The target was a bacterial Holliday junction resolvase, an enzyme that cuts four-way DNA junctions. The site combined one face of a helix with nearby strands and loops, and the binder was a 121-residue nanobody.

Target sequence: MNAKRKGTRNEHRSRRLLETAGYCVTRAAGSLGAWDLIGVSATDFVLVQCKSNRAPAPAERETLAAFPCPANCKRLVHVWHDRQRWPEVREL

Starting nanobody: QVQLQESGGGLVQAGGSLRLSCAASGRTSRIAEMGWFRQAPGTEREFVAAIEWNGGRTYYADSVKGRFTISIDKAKNTVYLQMNSLKPEDTAVYYCAALTITASGLGPTYWGQGTQVTVSS

Predicted complex (target, then binder):
Amino acid sequence: MNAKRKGTRNEHRSRRLLETAGYCVTRAAGSLGAWDLIGVSATDFVLVQCKSNRAPAPAERETLAAFPCPANCKRLVHVWHDRQRWPEVREL
Amino acid sequence: QVQLQESGGGLVQAGGSLRLSCAASGRTSRIAEMGWFRQAPGTEREFVAAIEWNGGRTYYADSVKGRFTISIDKAKNTVYLQMNSLKPEDTAVYYCAALTITASGLGPTYWGQGTQVTVSS
């Protein structure tokens, strides 16, 4: 469980937050598998990687930041720390 | 881009009640949740309660379940914390907070200035 790339609990928490903010959300897979979640609204997209306790390593961060997406798409990292209700959100 | 103004703190005897209010202004369209955190001297700030801006689902720290109730008046952009059966352990500065999702490009969380709650035995 703890060795999995994706923290299933923290992904669910992030999914709920995005849904509350007005996005339809799905898990990323295939060629989008660098990301954990995709959120879609009427006007924009978000790509989200969920992390537990630490930000992505520099090489991983560079890969995520370079991921191609249109102008109305945002690249986000949600860093979940123990004892916090809300994640630290970083835009790449 | 979101400003938060708390009110309602004060001194109360153990077993008493207080209601805190937090008014949000500015760019409130991207608020996901609002909530309350508290910090007693010599401790880390801790989560107390939160409410989803839409849908109204609530979340509570174990130490306050059954005693505190969070609610929202969206027409006034205001969140309330009704605190009943107060104990000396509830003494802290209470901070209103708003979590936003990518709304303004700054941090995702906005904080109020805090309001002191003191519960005497």
């Amino acid at each position: 469980m703890n060795a999995k790339r994706k923290g299933t609990r923290n992904e669910h928490r992030s999914r709920r937050l995005l849904e509350t903010a007005g996005y339809c959300v799905t898990r990323a897979a295939g060629s989008l598998g660098a990301w954990d979640l995709i959120g879609v609204s009427a006007t924009d997209f978000v790509l989200v990687q969920c992390k537990s306790n630490r930000a992505p390593a520099p090489a991983e961060r560079e890969t995520l930041a370079a991921f191609p997406c249109p102008a109305n798409c945002k690249r986000l990292v949600h860093v979940w720390h123990d004892r916090q209700r809300w994640p630290e959100v970083r835009e790449l | 881009q979101v400003q938060l103004q708390e009110s309602g703190g004060g001194l109360v005897q153990a077993g008493g009640s207080l209601r805190l209010s937090c008014a949000a202004s500015g760019r409130t369209s991207r608020i996901a949740e609002m909530g309350w955190f508290r910090q007693a001297p010599g401790t880390e700030r801790e989560f107390v309660a939160a409410i989803e801006w839409n849908g109204g689902r609530t979340y509570y720290a174990d130490s306050v379940k059954g005693r505190f109730t969070i609610s929202i008046d969206k027409a006034k952009n205001t969140v309330y914390l009704q605190m009943n059966s107060l104990k000396p352990e509830d003494t802290a500065v209470y901070y209103c907070a708003a979590l936003t999702i990518t709304a303004s490009g700054l941090g995702p969380t906005y904080w109020g200035q805090g309001t002191q709650v003191t519960v005497s035995s």

All structures and outcomes here were computed, and none was measured in an experiment. Residues were numbered sequentially along each chain, not by an antibody scheme.

In the starting model, the target's Trp86 lay against the binder's Glu33, Phe37, Ala97, Leu99 and Thr109. Salt bridges joined binder Arg30 and Glu33, in CDR1, to target Asp44 and Arg85 respectively, and binder Glu52, in CDR2, to target Arg16. A script chose the edits, applying each candidate's changes to the parent sequence, meaning the best design so far.

The first candidate changed alanine 97 to phenylalanine and glycine 105 to glutamine, both in CDR3. After these edits, predicted affinity was lower, and neither was kept. Ala97 had rested against target Trp86, while Gly105 only grazed target Glu91. The variant could not be placed reliably on the target. A phenyl ring may have crowded Trp86, but the two effects were not separated.

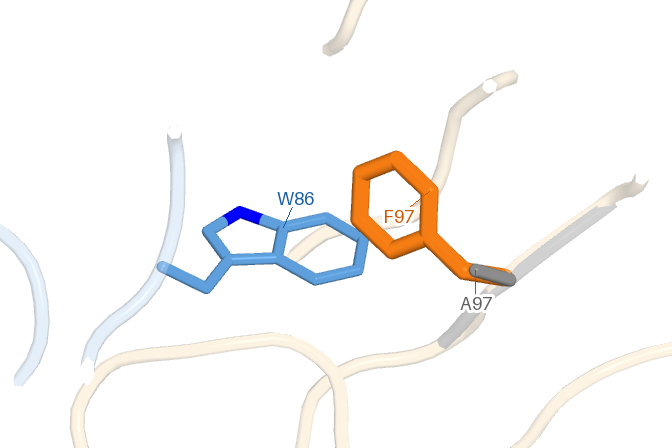
Alanine 97 to phenylalanine near target Trp86, overlaid on the parent's pose, with the old side chain gray, the new one orange and target residues blue. Here and below, any dashes link polar atoms that lie close in one sampled model; the text goes by what most predictions agree on, which may be fewer bonds.

The next edit was leucine 99 to arginine, in CDR3. Predicted affinity stayed about level with the parent sequence, which remained in place. Leu99 had touched target Leu17 and Trp86. Arginine kept Trp86, left Leu17 and hydrogen-bonded to the backbone of target Pro87. The pose shifted, drawing binder Phe37, Ala97 and Thr109 off Trp86 while binder Ala32 met it and binder Ile101 met target Tyr23. Gains and losses appeared to cancel.

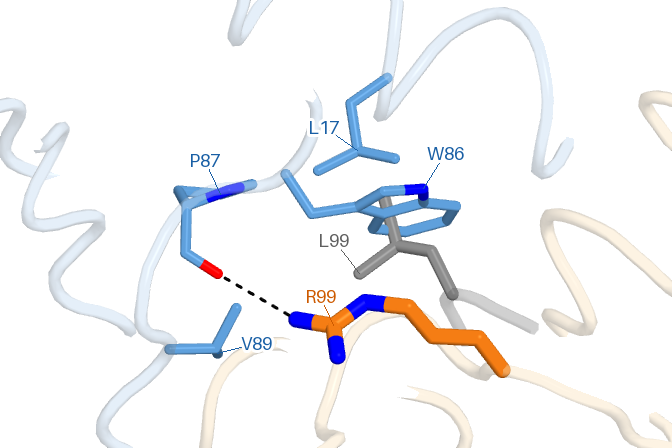
Leucine 99 to arginine, with target Leu17, Trp86, Pro87 and Val89.

Changing proline 108 to serine and threonine 109 to valine, in CDR3, left the nanobody a much stronger predicted binder, and both edits were carried forward. Position 108 still touched target Val89, and 109 still touched target Trp86, so the contacts did not explain the gain. Replacing threonine's hydroxyl with a methyl may have suited the indole ring, or removing proline may have relaxed the backbone. Neither edit was tested alone.

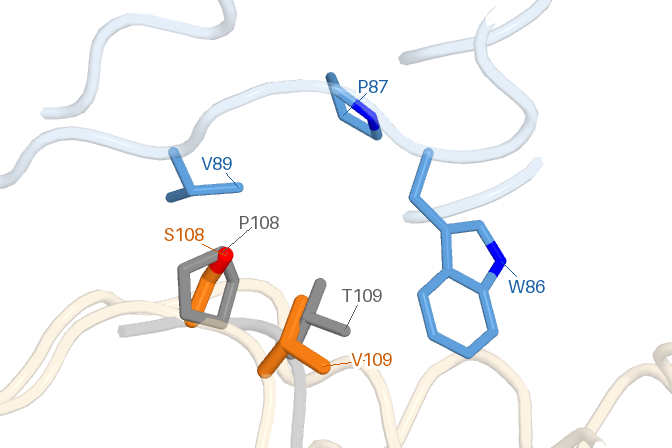
Proline 108 to serine and threonine 109 to valine, with target Trp86, Pro87 and Val89.

After the CDR2 edit of glycine 55 to serine, modelled affinity was far lower, and glycine stayed. Gly55 had made no lasting contact with the target, whereas serine formed a hydrogen bond to target Arg16. That did not account for the decline. Glycine adopts backbone angles that strain other residues, and this loop may have needed that freedom.

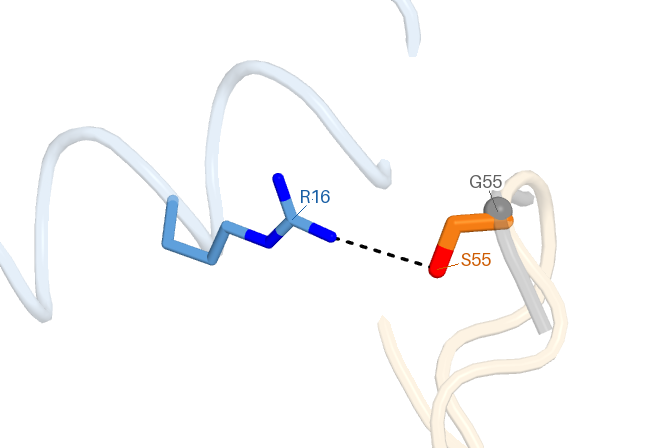
Glycine 55 to serine, with target Arg16.

With isoleucine 101 changed to proline in CDR3, computed affinity improved over the parent sequence, and the edit was adopted. Proline kept isoleucine's contacts with target Leu17, Leu18 and Ala21, gave up Tyr23, and gained a hydrogen bond from its backbone to target His78. Next door, binder Thr102 reached target Leu76 and traded packing against target Lys74 for a backbone hydrogen bond to it. The rigid ring plausibly held the loop in a shape that suited this nonpolar patch.

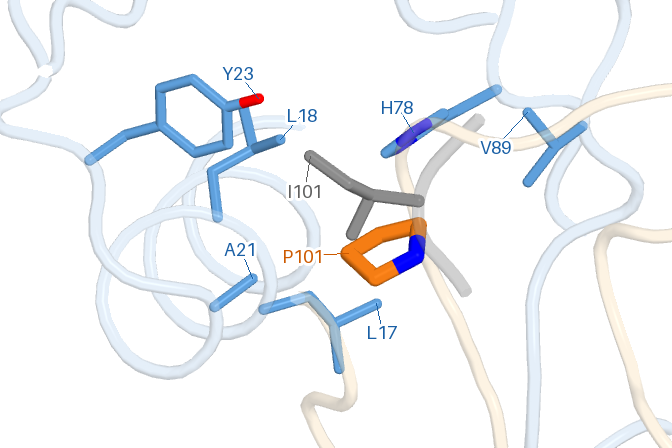
Isoleucine 101 to proline, with target Leu17, Leu18, Ala21, Tyr23 and His78.

Editing leucine 99 to phenylalanine made the nanobody a stronger binder in the model, and this candidate became the parent sequence. The ring retained target Leu17 and Trp86 and extended to Pro87 and Val89. A larger, flat hydrophobic side chain apparently filled more of the space between the target's helix and the stretch around Trp86.

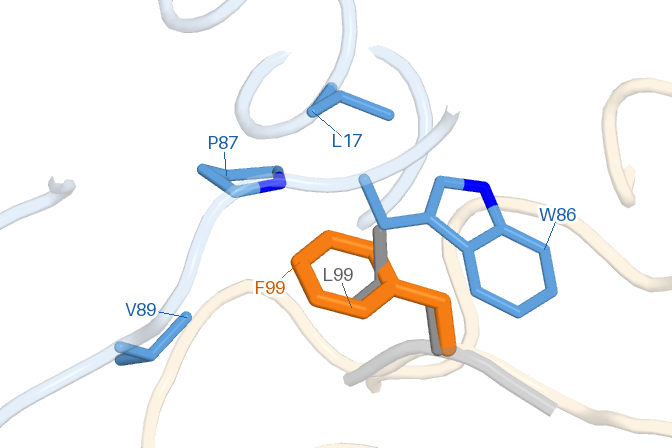
Leucine 99 to phenylalanine, with target Leu17, Trp86, Pro87 and Val89.

Another candidate combined arginine 30 to leucine in CDR1 with threonine 102 to tyrosine in CDR3. Afterward, expected affinity was much lower, and both were dropped. Besides its salt bridge to target Asp44, Arg30 had hydrogen-bonded to target Tyr23, Ser41 and the Ala21 backbone. Leucine made no steady contact. Tyr102 kept target Tyr23 and Leu76 but exchanged Val46 for Lys74, and binder Pro101 left target Leu17. Losing the arginine network was a likely cost, although tyrosine could also have contributed.

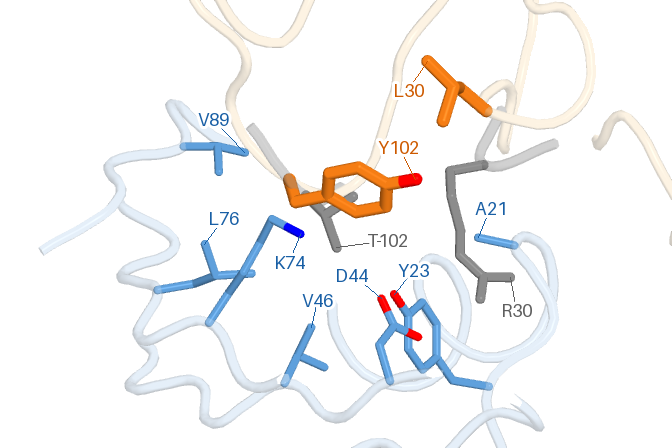
Arginine 30 to leucine and threonine 102 to tyrosine, with target Ala21, Tyr23, Asp44, Val46, Lys74 and Leu76.

For serine 29 to alanine in CDR1 together with alanine 50 to tryptophan in CDR2, predicted affinity fell sharply against the parent sequence, which was kept. Ser29 had only brushed target Ala21, while Ala50 sat against target Arg85. No trustworthy binding pose emerged. Tryptophan may have been too large for the space beside Arg85, though the paired edits left the cause open.

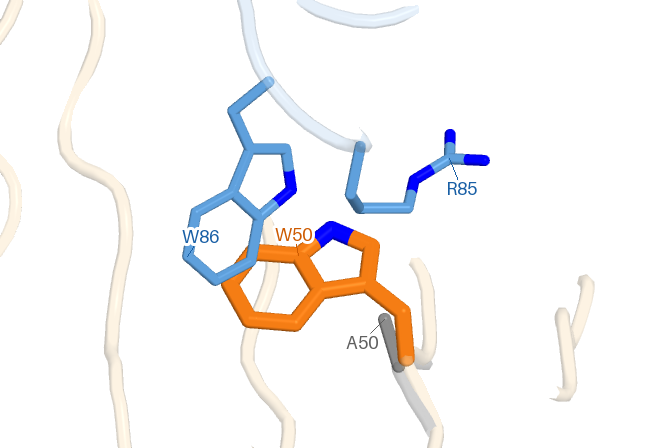
Alanine 50 to tryptophan, overlaid on the parent's pose, with target Arg85 and Trp86.

Changing alanine 97 to tryptophan left a far weaker predicted binder, so alanine remained. Its methyl group had touched target Trp86, and with tryptophan the model could not settle on a pose. This single edit echoed the earlier candidate containing Phe97, suggesting that the position had no room for an aromatic ring.

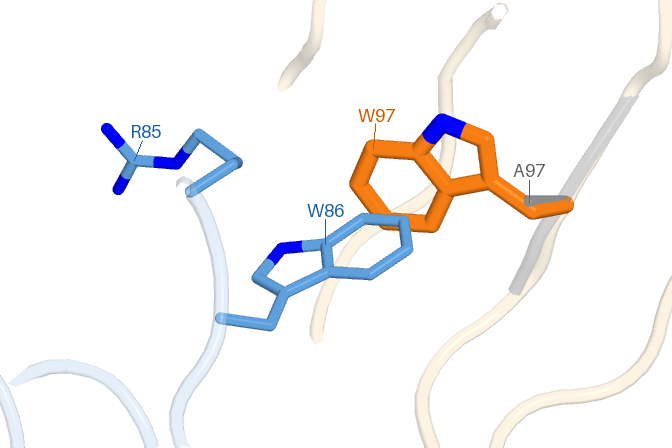
Alanine 97 to tryptophan, overlaid on the parent's pose, with target Arg85 and Trp86.

After valine 109 was changed to isoleucine, computed affinity was about the same, and valine stayed. Both side chains leaned on target Trp86. Both are nonpolar and branch near the backbone, and the extra carbon seemed to be tolerated without adding anything useful.

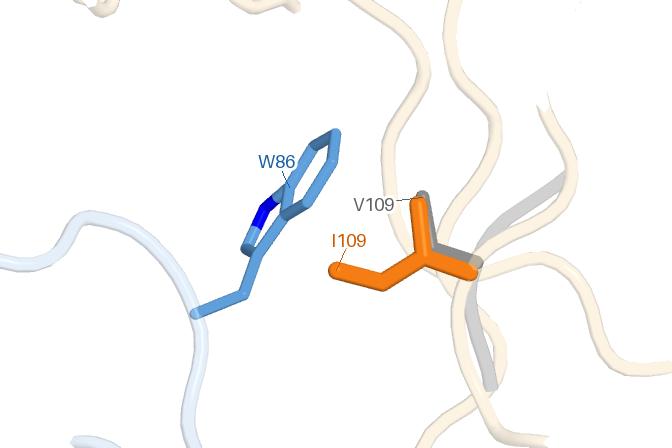
Valine 109 to isoleucine, with target Trp86.

With glutamate 52 changed to isoleucine in CDR2, modelled affinity diminished relative to the parent sequence, and the edit was discarded. Isoleucine preserved the contact with target Thr20 but could not form the salt bridge to target Arg16. The negative charge probably mattered, especially as binder Arg57 placed another positive charge close to Arg16.

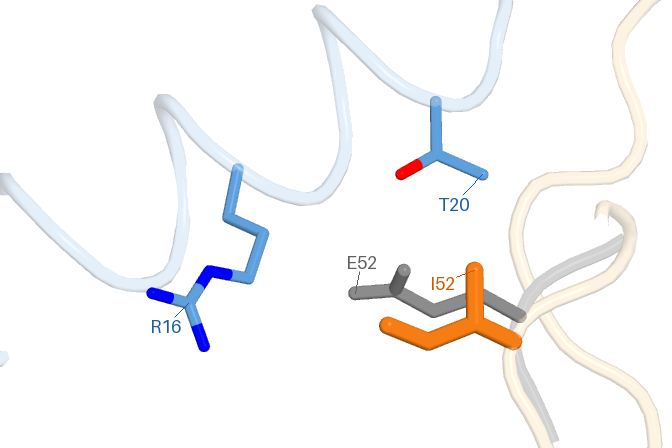
Glutamate 52 to isoleucine, with target Arg16 and Thr20.

The edit of phenylalanine 99 to serine gave a weaker predicted binder and was not kept. Serine touched only target Trp86, giving up Leu17, Pro87 and Val89, and binder Ala50 also parted from target Arg85. A small polar side chain presumably left this hydrophobic space underfilled.

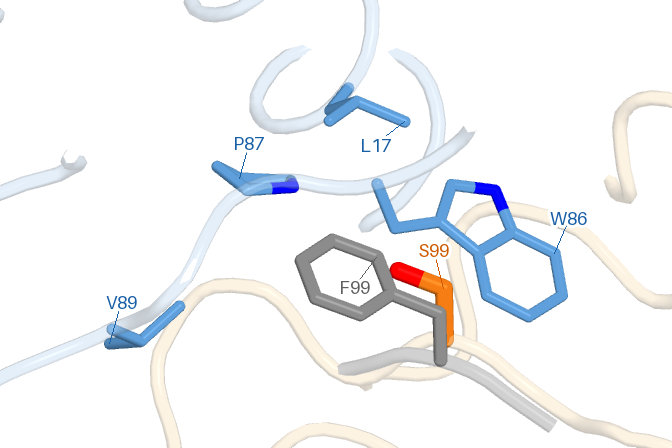
Phenylalanine 99 to serine, with target Leu17, Trp86, Pro87 and Val89.

The next candidate changed alanine 32 to isoleucine in CDR1 and tryptophan 53 to histidine in CDR2. After the pair, expected affinity was far lower, and the parent sequence stood. Ile32 added target Thr20 and Ala21 to alanine's contact with Leu17, while His53 lost tryptophan's marginal touch on Thr20. Meanwhile, binder Arg30 lost its hold on target Ala21 and its hydrogen bond to target Tyr23. Added bulk at 32 may have displaced the arginine, but an effect of His53 could not be excluded.

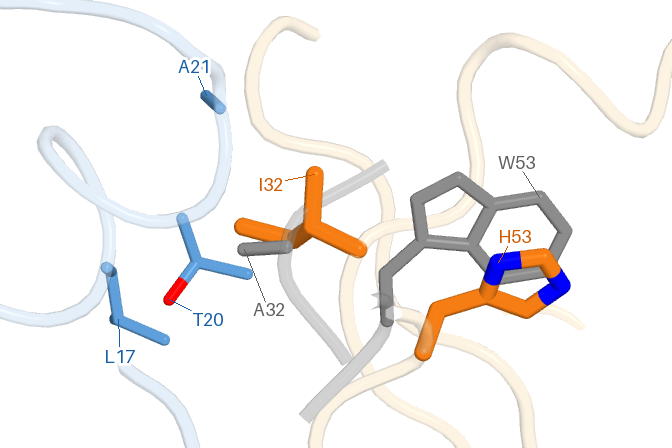
Alanine 32 to isoleucine and tryptophan 53 to histidine, with target Leu17, Thr20 and Ala21.

For proline 101 to glutamine, predicted affinity dropped far below that of the parent sequence, and proline was retained. Glutamine kept target Leu18 and Ala21 but lost Leu17, and its hydrogen bond to target His78 replaced the one from proline's backbone. Binder Thr102 came away from target Tyr23 and Leu76. A flexible polar residue apparently could not maintain the loop's fit, even while bonding to His78.

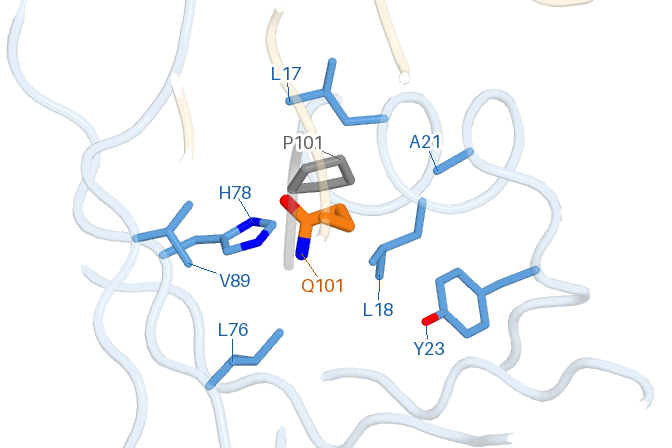
Proline 101 to glutamine, with target Leu17, Leu18, Ala21, Tyr23, Leu76 and His78.

Changing proline 101 to leucine left the nanobody a much weaker binder in the model, and the edit was set aside. Leucine touched target Leu18 and Ala21, but the Leu17 contact and the backbone bond to target His78 disappeared, and binder Thr102 lost target Leu76. Since isoleucine had also trailed proline, loop geometry seemed to matter beyond hydrophobicity alone.

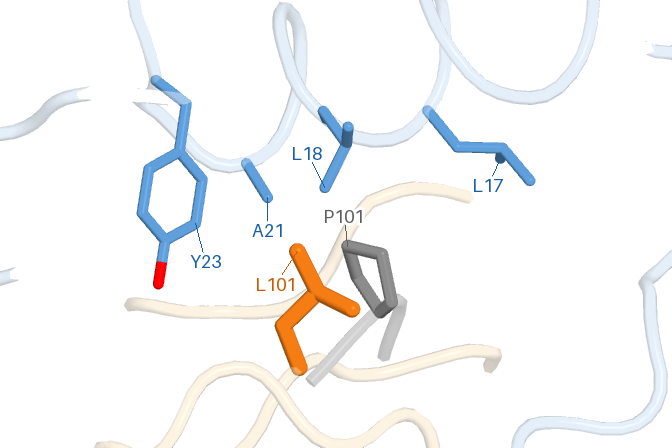
Proline 101 to leucine, with the parent binder overlaid on the new pose beside target Leu17, Leu18, Ala21 and Tyr23.

After the CDR2 edit of asparagine 54 to threonine, computed affinity was essentially unchanged, and asparagine stayed. Each residue hydrogen-bonded to the backbone of target Thr20, so a hydroxyl appeared to serve about as well as an amide.

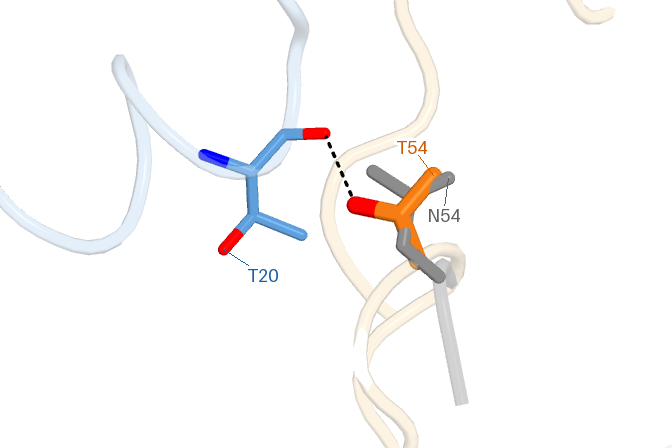
Asparagine 54 to threonine, with target Thr20.

With phenylalanine 99 changed to valine, predicted affinity declined from the parent sequence, and phenylalanine was kept. Valine reached only target Trp86, and binder Ala50 lost target Arg85. New hydrogen bonds from binder Ser104 to target Glu91 and from binder Ser108 to the target's Pro87 backbone did not make up the difference. Alongside the serine result, this suggested that position 99 needed reach, which a short nonpolar residue could not supply.

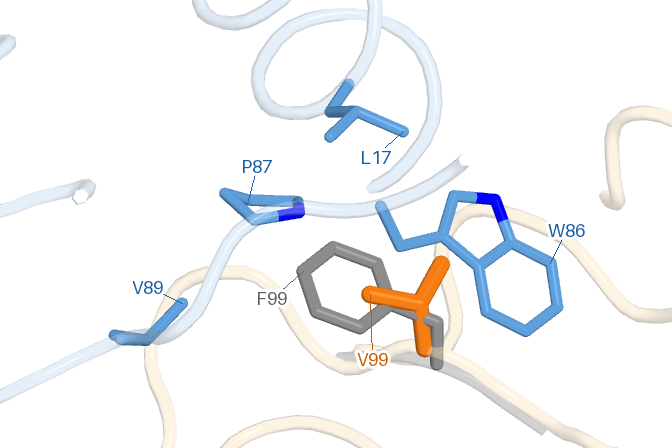
Phenylalanine 99 to valine, with target Leu17, Trp86, Pro87 and Val89.

The best design overall carried four CDR3 edits: leucine 99 to phenylalanine, isoleucine 101 to proline, proline 108 to serine and threonine 109 to valine. It was predicted to bind far better than the starting nanobody, with a confidently modelled interface.

Final nanobody: QVQLQESGGGLVQAGGSLRLSCAASGRTSRIAEMGWFRQAPGTEREFVAAIEWNGGRTYYADSVKGRFTISIDKAKNTVYLQMNSLKPEDTAVYYCAAFTPTASGLGSVYWGQGTQVTVSS

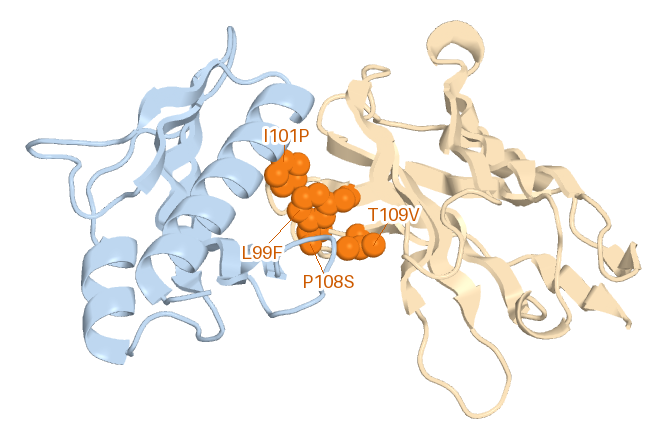
The final complex, with the target pale blue, the binder pale orange and side chains that differ from the start as orange spheres.

The predictions favored a close nonpolar fit around target Trp86 and the neighboring helix. On the binder, that meant phenylalanine at 99 to span target Leu17 and Val89, a small residue at 97, and valine or isoleucine at 109 alongside Ser108. Proline was preferred at 101, where its backbone met target His78 and the adjacent Thr102 lay on target Tyr23, Val46 and Leu76.

Around this core, the favored designs kept complementary charges, with binder Arg30 facing target Asp44 and binder Glu52 facing target Arg16. Asparagine and threonine both served as hydrogen-bond donors at 54. Binder Glu33, Phe37, Phe47 and Tyr59 also engaged target Arg85 or Trp86, but were never varied.

The predictions disfavored aromatic bulk at 97, short side chains at 99, and the tested replacements of Glu52, Gly55 and Pro101. Enlarging 32 or 50 and removing Arg30 also looked risky, though only paired edits supported that. An added contact or hydrogen bond was not enough by itself to raise predicted affinity.